# Editing a nanobody against a Thoeris anti-defense 2-like domain-containing protein

The target is a Thoeris anti-defense 2-like domain-containing protein.

Target sequence: MSKETFDFSEALRRMKEGKKVRRKIFADGTYAYIDKNYLGSEALMYNSIGRAAPVLWLLPEPILATDWEEV

Starting nanobody, numbered sequentially: QVQLQESGGGLVQAGGSLRLSCAASGNIFGIEYMGWYRQAPGKERELVAGITSSGSTVYADSVKGRFTISRDNAKNTVYLQMNSLKPEDTAVYYCAVIVNISRDRPRLLLYWGQGTQVTVSS

Computed backbone of the complex, before any changes:
């Protein structure tokens, strides 16, 4: 069963709404989201199994990807 | 399994330098990102510096011009050269990596090290 997929622009829009997004290349239990107050500002987070780091905007490939899906 | 080993922390006087290392080992079929984060007691863990597989870097504003991140892909190791250290740099420093853990299809997972203490005395 296929899931709706979208580009990073749509992924970002959904994350600003509080949604979690991922790609098929993410290991199980891994997703991206926006933390609205990471050290006083918004941060784009990468979470694996309950541990998060602000990292995704550093990687050009995720920004150009079109296989994002809502978790 | 992937394991991360940080080293190079310690006690140093203000104005001094330290070089942190983090070596990744185990079931690794590619490393997309390596980064250094730090956490002082009672605070959230903050990004210090990160480096991608293509060599792109990012630094926290508080460390720009003083810290330099680099990586050695042959050794799966990331380094943080910390110069002009200040008491406010005192924290536990953690290595984090995003690794591909699958030979056949990319399966990316974020791993964290156990941390290394950096203490900067005034």
């Amino acid at each position: 069963m296929s899931k709706e997929t979208f580009d990073f622009s749509e992924a970002l829009r959904r994350m600003k709404e509080g949604k979690k997004v991922r790609r098929k290349i993410f290991a199980d239990g891994t997703y991206a989201y926006i933390d609205k107050n990471y050290l006083g500002s918004e941060a784009l987070m990468y979470n694996s199994i309950g541990r998060a780091a602000p990292v995704l905007w550093l990687l050009p490939e995720p920004i150009l990807a079109t296989d994002w899906e809502e978790v | 399994q992937v394991q991360l080993q940080e080293s190079g922390g310690g006690l140093v006087q203000a104005g001094g330098s330290l070089r942190l290392s983090c070596a990744a080992s185990g079931n690794i079929f590619g490393i997309e990102y390596m980064g250094w984060y730090r956490q002082a007691p009672g605070k959230e863990r903050e990004l210090v510096a990160g480096i991608t597989s293509s060599g792109s870097t990012v630094y926290a504003d508080s460390v720009k011009g003083r810290f330099t991140i680099s990586r050695d892909n042959a050794k799966n190791t990331v380094y943080l050269q910390m110069n002009s250290l200040k008491p406010e740099d005192t924290a536990v420093y953690y290595c984090a990596v995003i690794v591909n853990i699958s030979r056949d299809r990319p399966r990316l997972l974020l791993y964290w090290g156990q941390g290394t203490q950096v203490t900067v005395s005034s």

All structures and binding outcomes here are computed predictions, not laboratory measurements.

## R107H+L110M

Problem: Is the nanobody's R107H+L110M variant predicted to lose affinity?

Solution: Yes, predicted affinity falls. In the starting CDR3 loop, R107 hydrogen-bonds to the target's K24 backbone, while L110 rests against target Y46, A52 and A53. The variant cannot be placed reliably, so contacts do not explain the loss.

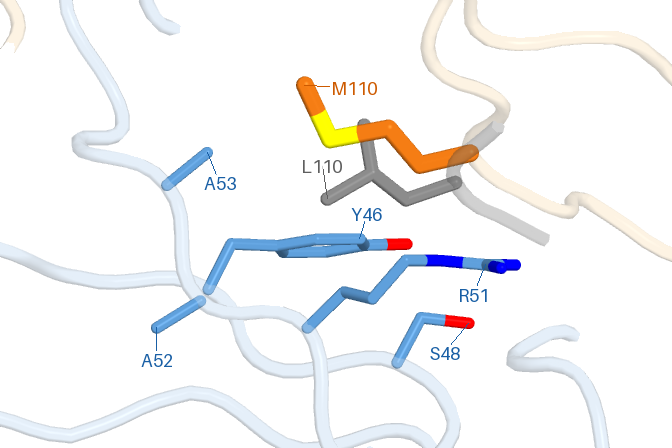
L110M near target Y46, S48, R51, A52 and A53, with the old side chain gray, the new one orange and target residues blue. Only one of the repeated predictions is pictured each time, with dashes for its possible hydrogen bonds; a bond that most other predictions lack is treated as absent in the text.

## L109S

Problem: Is L109S a predicted improvement on the starting design?

Solution: Yes, and it becomes the current lead. In CDR3, leucine lies against target A27 and S48, whereas serine hydrogen-bonds to S48 and R51. A small hydroxyl group probably suits these polar partners better.

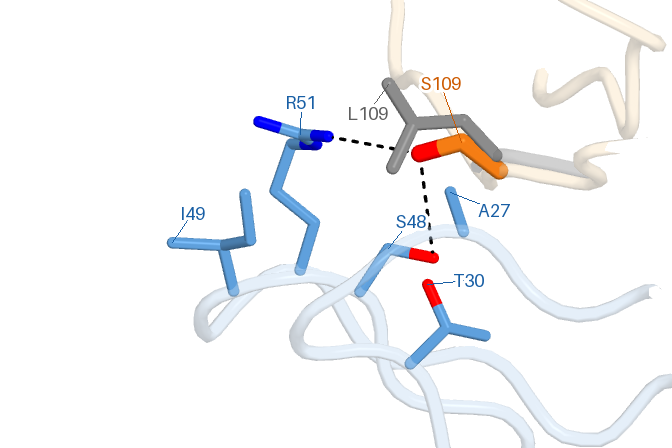
L109S near target A27, T30, S48, I49 and R51.

## L108W

Problem: Does L108W undermine the current lead's modelled binding?

Solution: No, it builds on it and is kept. Both residues touch target I25 and form backbone-to-backbone hydrogen bonds with I25 and A27. With tryptophan, this CDR3 backbone also regains the starting design's bond to target Y46. The broad ring may cover I25 better.

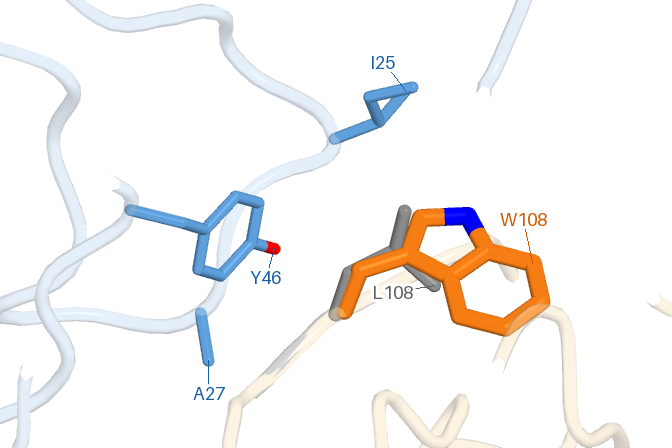
L108W near target I25, A27 and Y46.

## Y33W+I98W

Problem: Does Y33W+I98W lose predicted affinity?

Solution: No, predicted affinity rises, and both edits carry forward. In CDR3, I98 touches target Y46 and V55, while W98 spans F26, T30, Y46 and W57. CDR1 position 33 shifts from target V55, L58 and L59 to L56 and W57. A large ring plausibly suits the mostly aromatic patch around W98, though neither edit is tested alone.

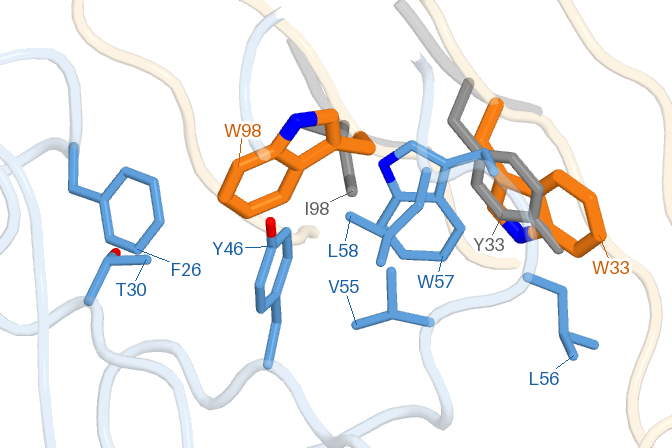
I98W and Y33W near target F26, T30, Y46 and V55 through L58.

## W33Y+M34Y+T52H

Problem: Is W33Y+M34Y+T52H expected to improve on the current lead?

Solution: Yes, and all three edits stay. The restored Y33 keeps tryptophan's contacts with target L56 and W57 and adds a hydrogen bond to the L56 backbone. In CDR2, T52 only grazes target W57, whereas H52 settles against W57 and L59. Binder Y34 brushes target L56, where methionine has no lasting contact. Rings with polar groups may suit this hydrophobic loop and its accessible backbone.

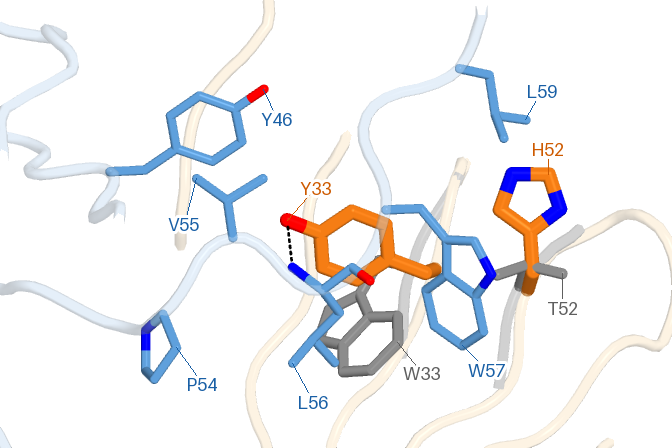
W33Y and T52H near target L56, W57 and L59.

## G50W+H52W+S109F

Problem: Does G50W+H52W+S109F weaken predicted binding?

Solution: Yes, severely. F109 trades serine's hydrogen bond for packing against target A27, S48 and I49. W52 keeps target L59 but loses W57, which W50 merely skims, and binder Y33 lets go of target L56 and W57. The added bulk may crowd the interface.

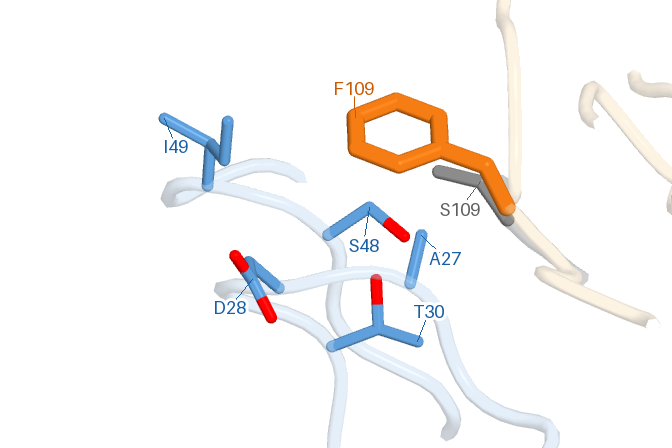
S109F near target A27, S48 and I49.

## G50M+S56W

Problem: Is G50M+S56W expected to cost affinity?

Solution: Yes, predicted affinity drops sharply. Both CDR2 positions go from grazing target W57 to packing against it, and binder W56 also reaches target L59. However, binder Y33 loses target L56, and binder V58 loses W57. The new contacts seem to displace established ones.

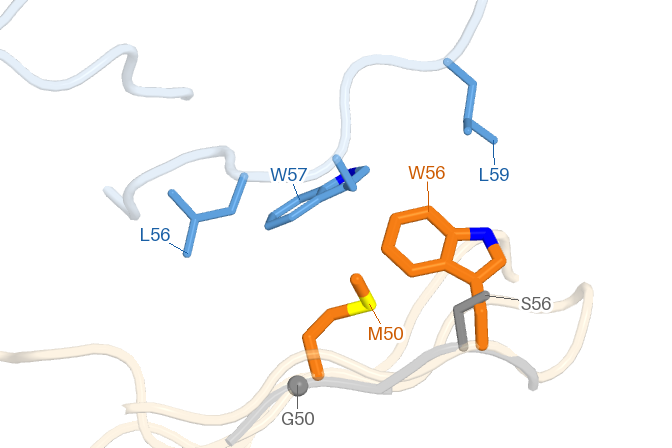
S56W and G50M near target L56, W57 and L59.

## W98R+R107I+L110W

Problem: Is W98R+R107I+L110W a predicted step forward?

Solution: No, it is a large step backward. No dependable binding geometry emerges, so any explanation is tentative. Arginine puts a charge where W98 meets target F26, T30 and Y46, and tryptophan may overfill L110's place beside target A52 and A53.

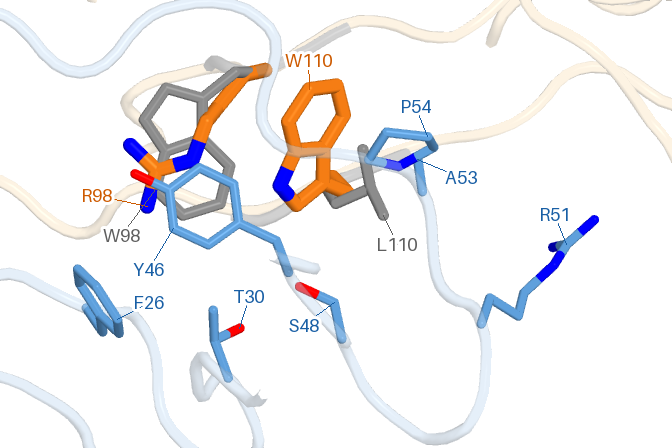
L110W and W98R, overlaid on the earlier design's pose, near target F26, T30, Y46, S48 and A53.

## Y34F+R105N+W108E

Problem: Does Y34F+R105N+W108E undermine the current lead's computed binding?

Solution: Yes, badly. E108 retains the backbone bonds to target I25 and A27, but sets a charge beside hydrophobic I25, probably a poor match. Neither F34 nor position 105 holds a lasting target contact. Elsewhere, binder Y33 and W112 lose their hydrogen bonds to the target's backbone.

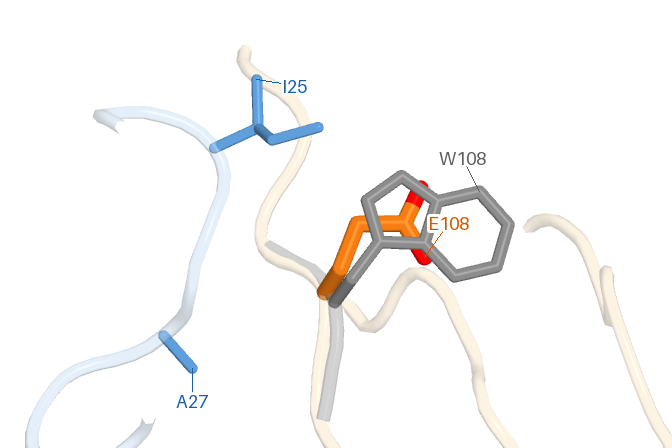
W108E near target I25 and A27.

## Y34F+H52F

Problem: Does Y34F+H52F lose modelled affinity?

Solution: Yes, a great deal. F52 keeps target W57 but gives up L59, and F34 loses tyrosine's faint touch on target L56. The hydrogen bonds from binder Y33 and W112 disappear again. Both edits remove polar groups, which may help position these loops.

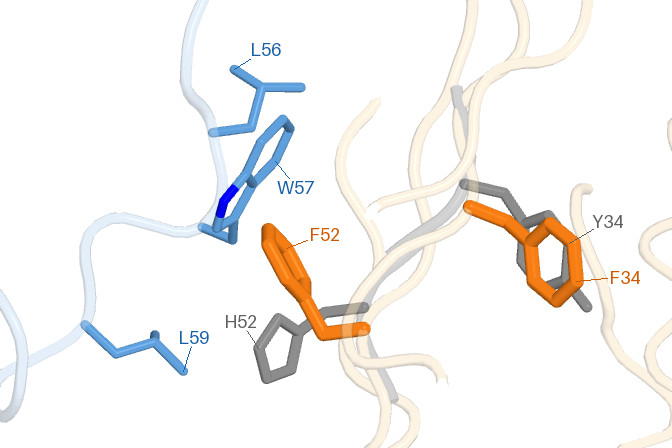
H52F and Y34F near target L56, W57 and L59.

## E32Y+R107D

Problem: Do the predictions prefer E32Y+R107D to the current lead?

Solution: No, it fares far worse. In the current lead, E32 only brushes target W57, while R107 bonds to the target's K24 backbone and touches A27. Aspartate's short, negative side chain cannot donate such a bond, but with no trustworthy model of this complex, the cause stays uncertain.

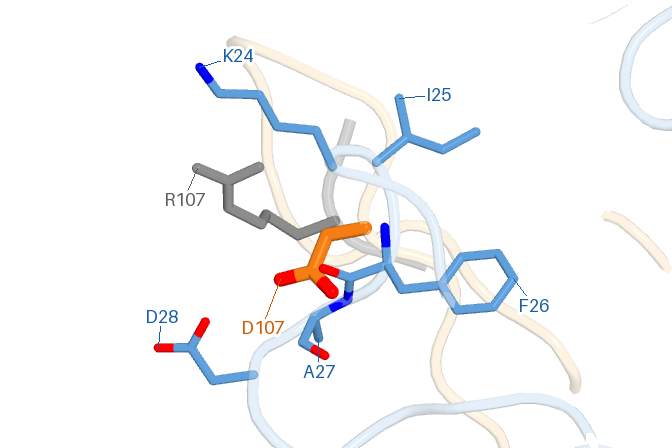
R107D, overlaid on the earlier design's pose, near target K24 through D28.

## G50E

Problem: Does G50E erode predicted binding?

Solution: Yes, heavily. Glycine hardly meets target L56 and W57, whereas glutamate presses against both and hydrogen-bonds to W57. Meanwhile, binder Y33 loses target L56, and binder W112 loses its bond to target A52. This single edit suggests that a side chain here, at least a charged one, disturbs the wider fit.

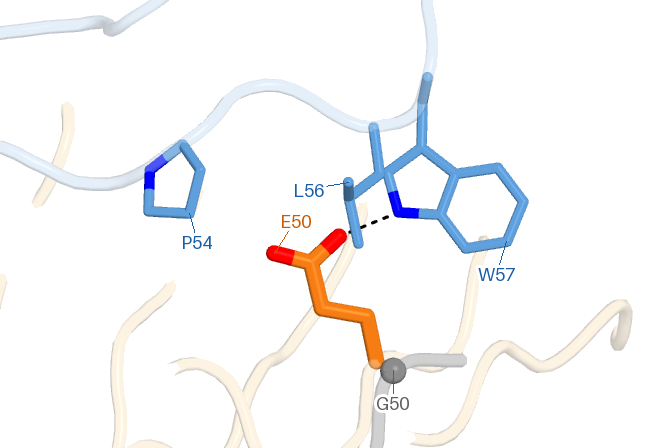
G50E near target P54, L56 and W57.

## Y34W+G50S+H52Y

Problem: Is Y34W+G50S+H52Y predicted to lose affinity?

Solution: Yes, the computed loss is large. Y52 exchanges target L59 for L58 and takes over the bond to the L56 backbone from binder Y33. W34 and S50 make no lasting target contact, and binder W112 loses its hydrogen bond. Even serine may be unwelcome at position 50, though the accompanying edits cloud that reading.

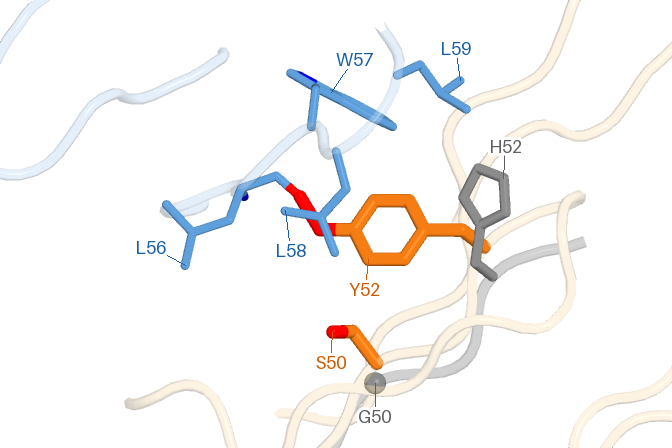
H52Y and G50S near target L56 through L59.

## T57K

Problem: Is T57K a predicted improvement?

Solution: No, it is roughly equal, and the current lead stays. Threonine and lysine both just graze target W57, so this CDR2 position probably contributes little.

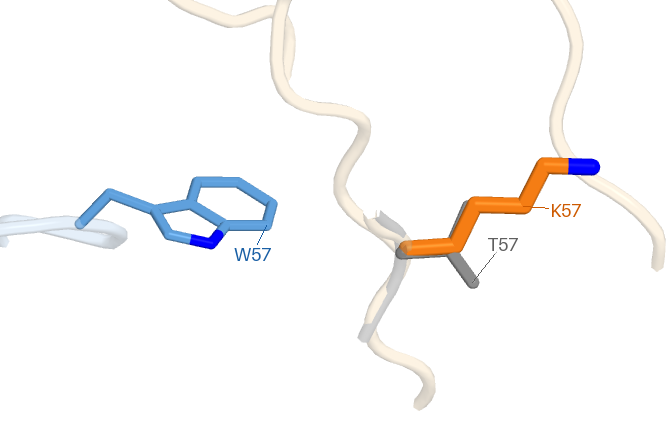
The binder's T57K near target W57.

## Y33N+R107K

Problem: Does Y33N+R107K undermine modelled binding?

Solution: No, it keeps pace, although it is not adopted. Lysine, long and positive like arginine, preserves the contacts with target K24 and A27. N33 still touches target W57 but loses both the packing and the hydrogen bond with L56. Losing those contacts alone is therefore unlikely to explain the earlier steep declines.

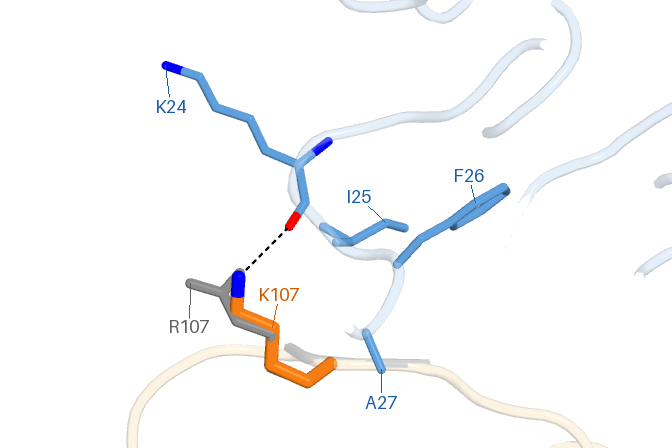
R107K near target K24 through A27.

## Y33R+P106I+L110I

Problem: Does Y33R+P106I+L110I give up predicted affinity?

Solution: Yes, by a wide margin. The current lead's Y33 meets target L56 and W57, its P106 meets I25, and its L110 meets A52 and A53. Losing proline's rigidity or moving leucine's branch point could distort CDR3, but the variant's placement is too uncertain to tell.

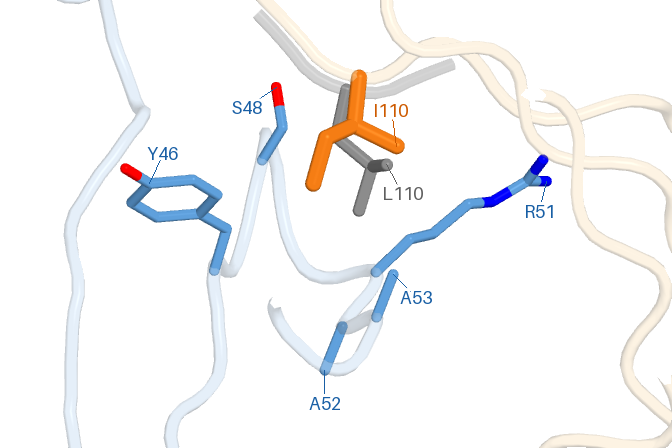
L110I near target Y46, S48, R51, A52 and A53.

## G50Q+S109L

Problem: Is G50Q+S109L expected to beat the current lead?

Solution: No, it falls far behind. Q50 packs against target L56 and W57 and bonds to the P54 backbone, while binder Y33 and Y37 lose L56 and P54, respectively. L109 forfeits the hydrogen bond to target S48, reversing an earlier favorable edit. Both changes plausibly contribute.

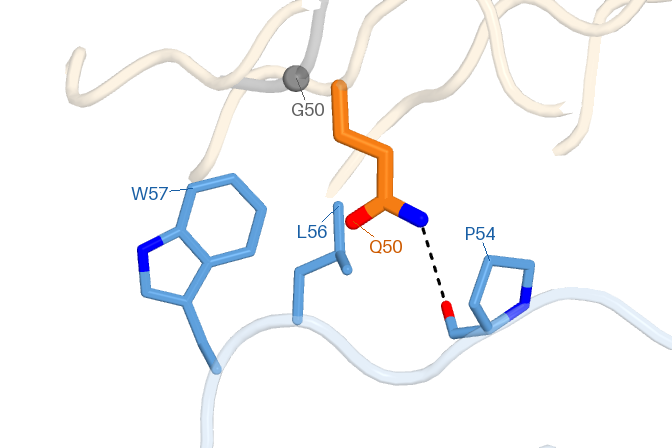
G50Q near target P54, L56 and W57.

## M34Y+T52H+I98W+L108W+L109S

The best design overall carries these five edits and is predicted to bind far better than the starting nanobody.

Final sequence: QVQLQESGGGLVQAGGSLRLSCAASGNIFGIEYYGWYRQAPGKERELVAGIHSSGSTVYADSVKGRFTISRDNAKNTVYLQMNSLKPEDTAVYYCAVWVNISRDRPRWSLYWGQGTQVTVSS

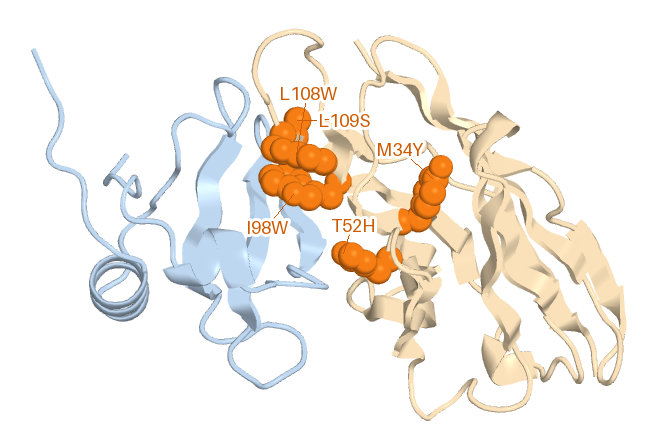
The final complex, with the target pale blue, the binder pale orange and side chains that differ from the start as orange spheres.

## What this target wants

The predictions favor a CDR3 whose backbone bonds to target I25, A27 and S48. The clearest side-chain preferences, each tested alone, are tryptophan at binder position 108, against target I25, and serine at 109, bonding to target S48.

Combined edits suggest a large aromatic at binder position 98 for target F26 and Y46, histidine at 52 for target W57 and L59, and tyrosine at 34 despite its scant contact. They also support keeping a long, positive residue at 107 and leucine at 110. Position 57 tolerates lysine, and 33 allows some variety.

The predictions disfavor replacing binder G50: every such variant fares far worse, even when it adds contacts. They also caution against bulky hydrophobic residues at 109 and, less certainly, acidic ones at 107 or 108.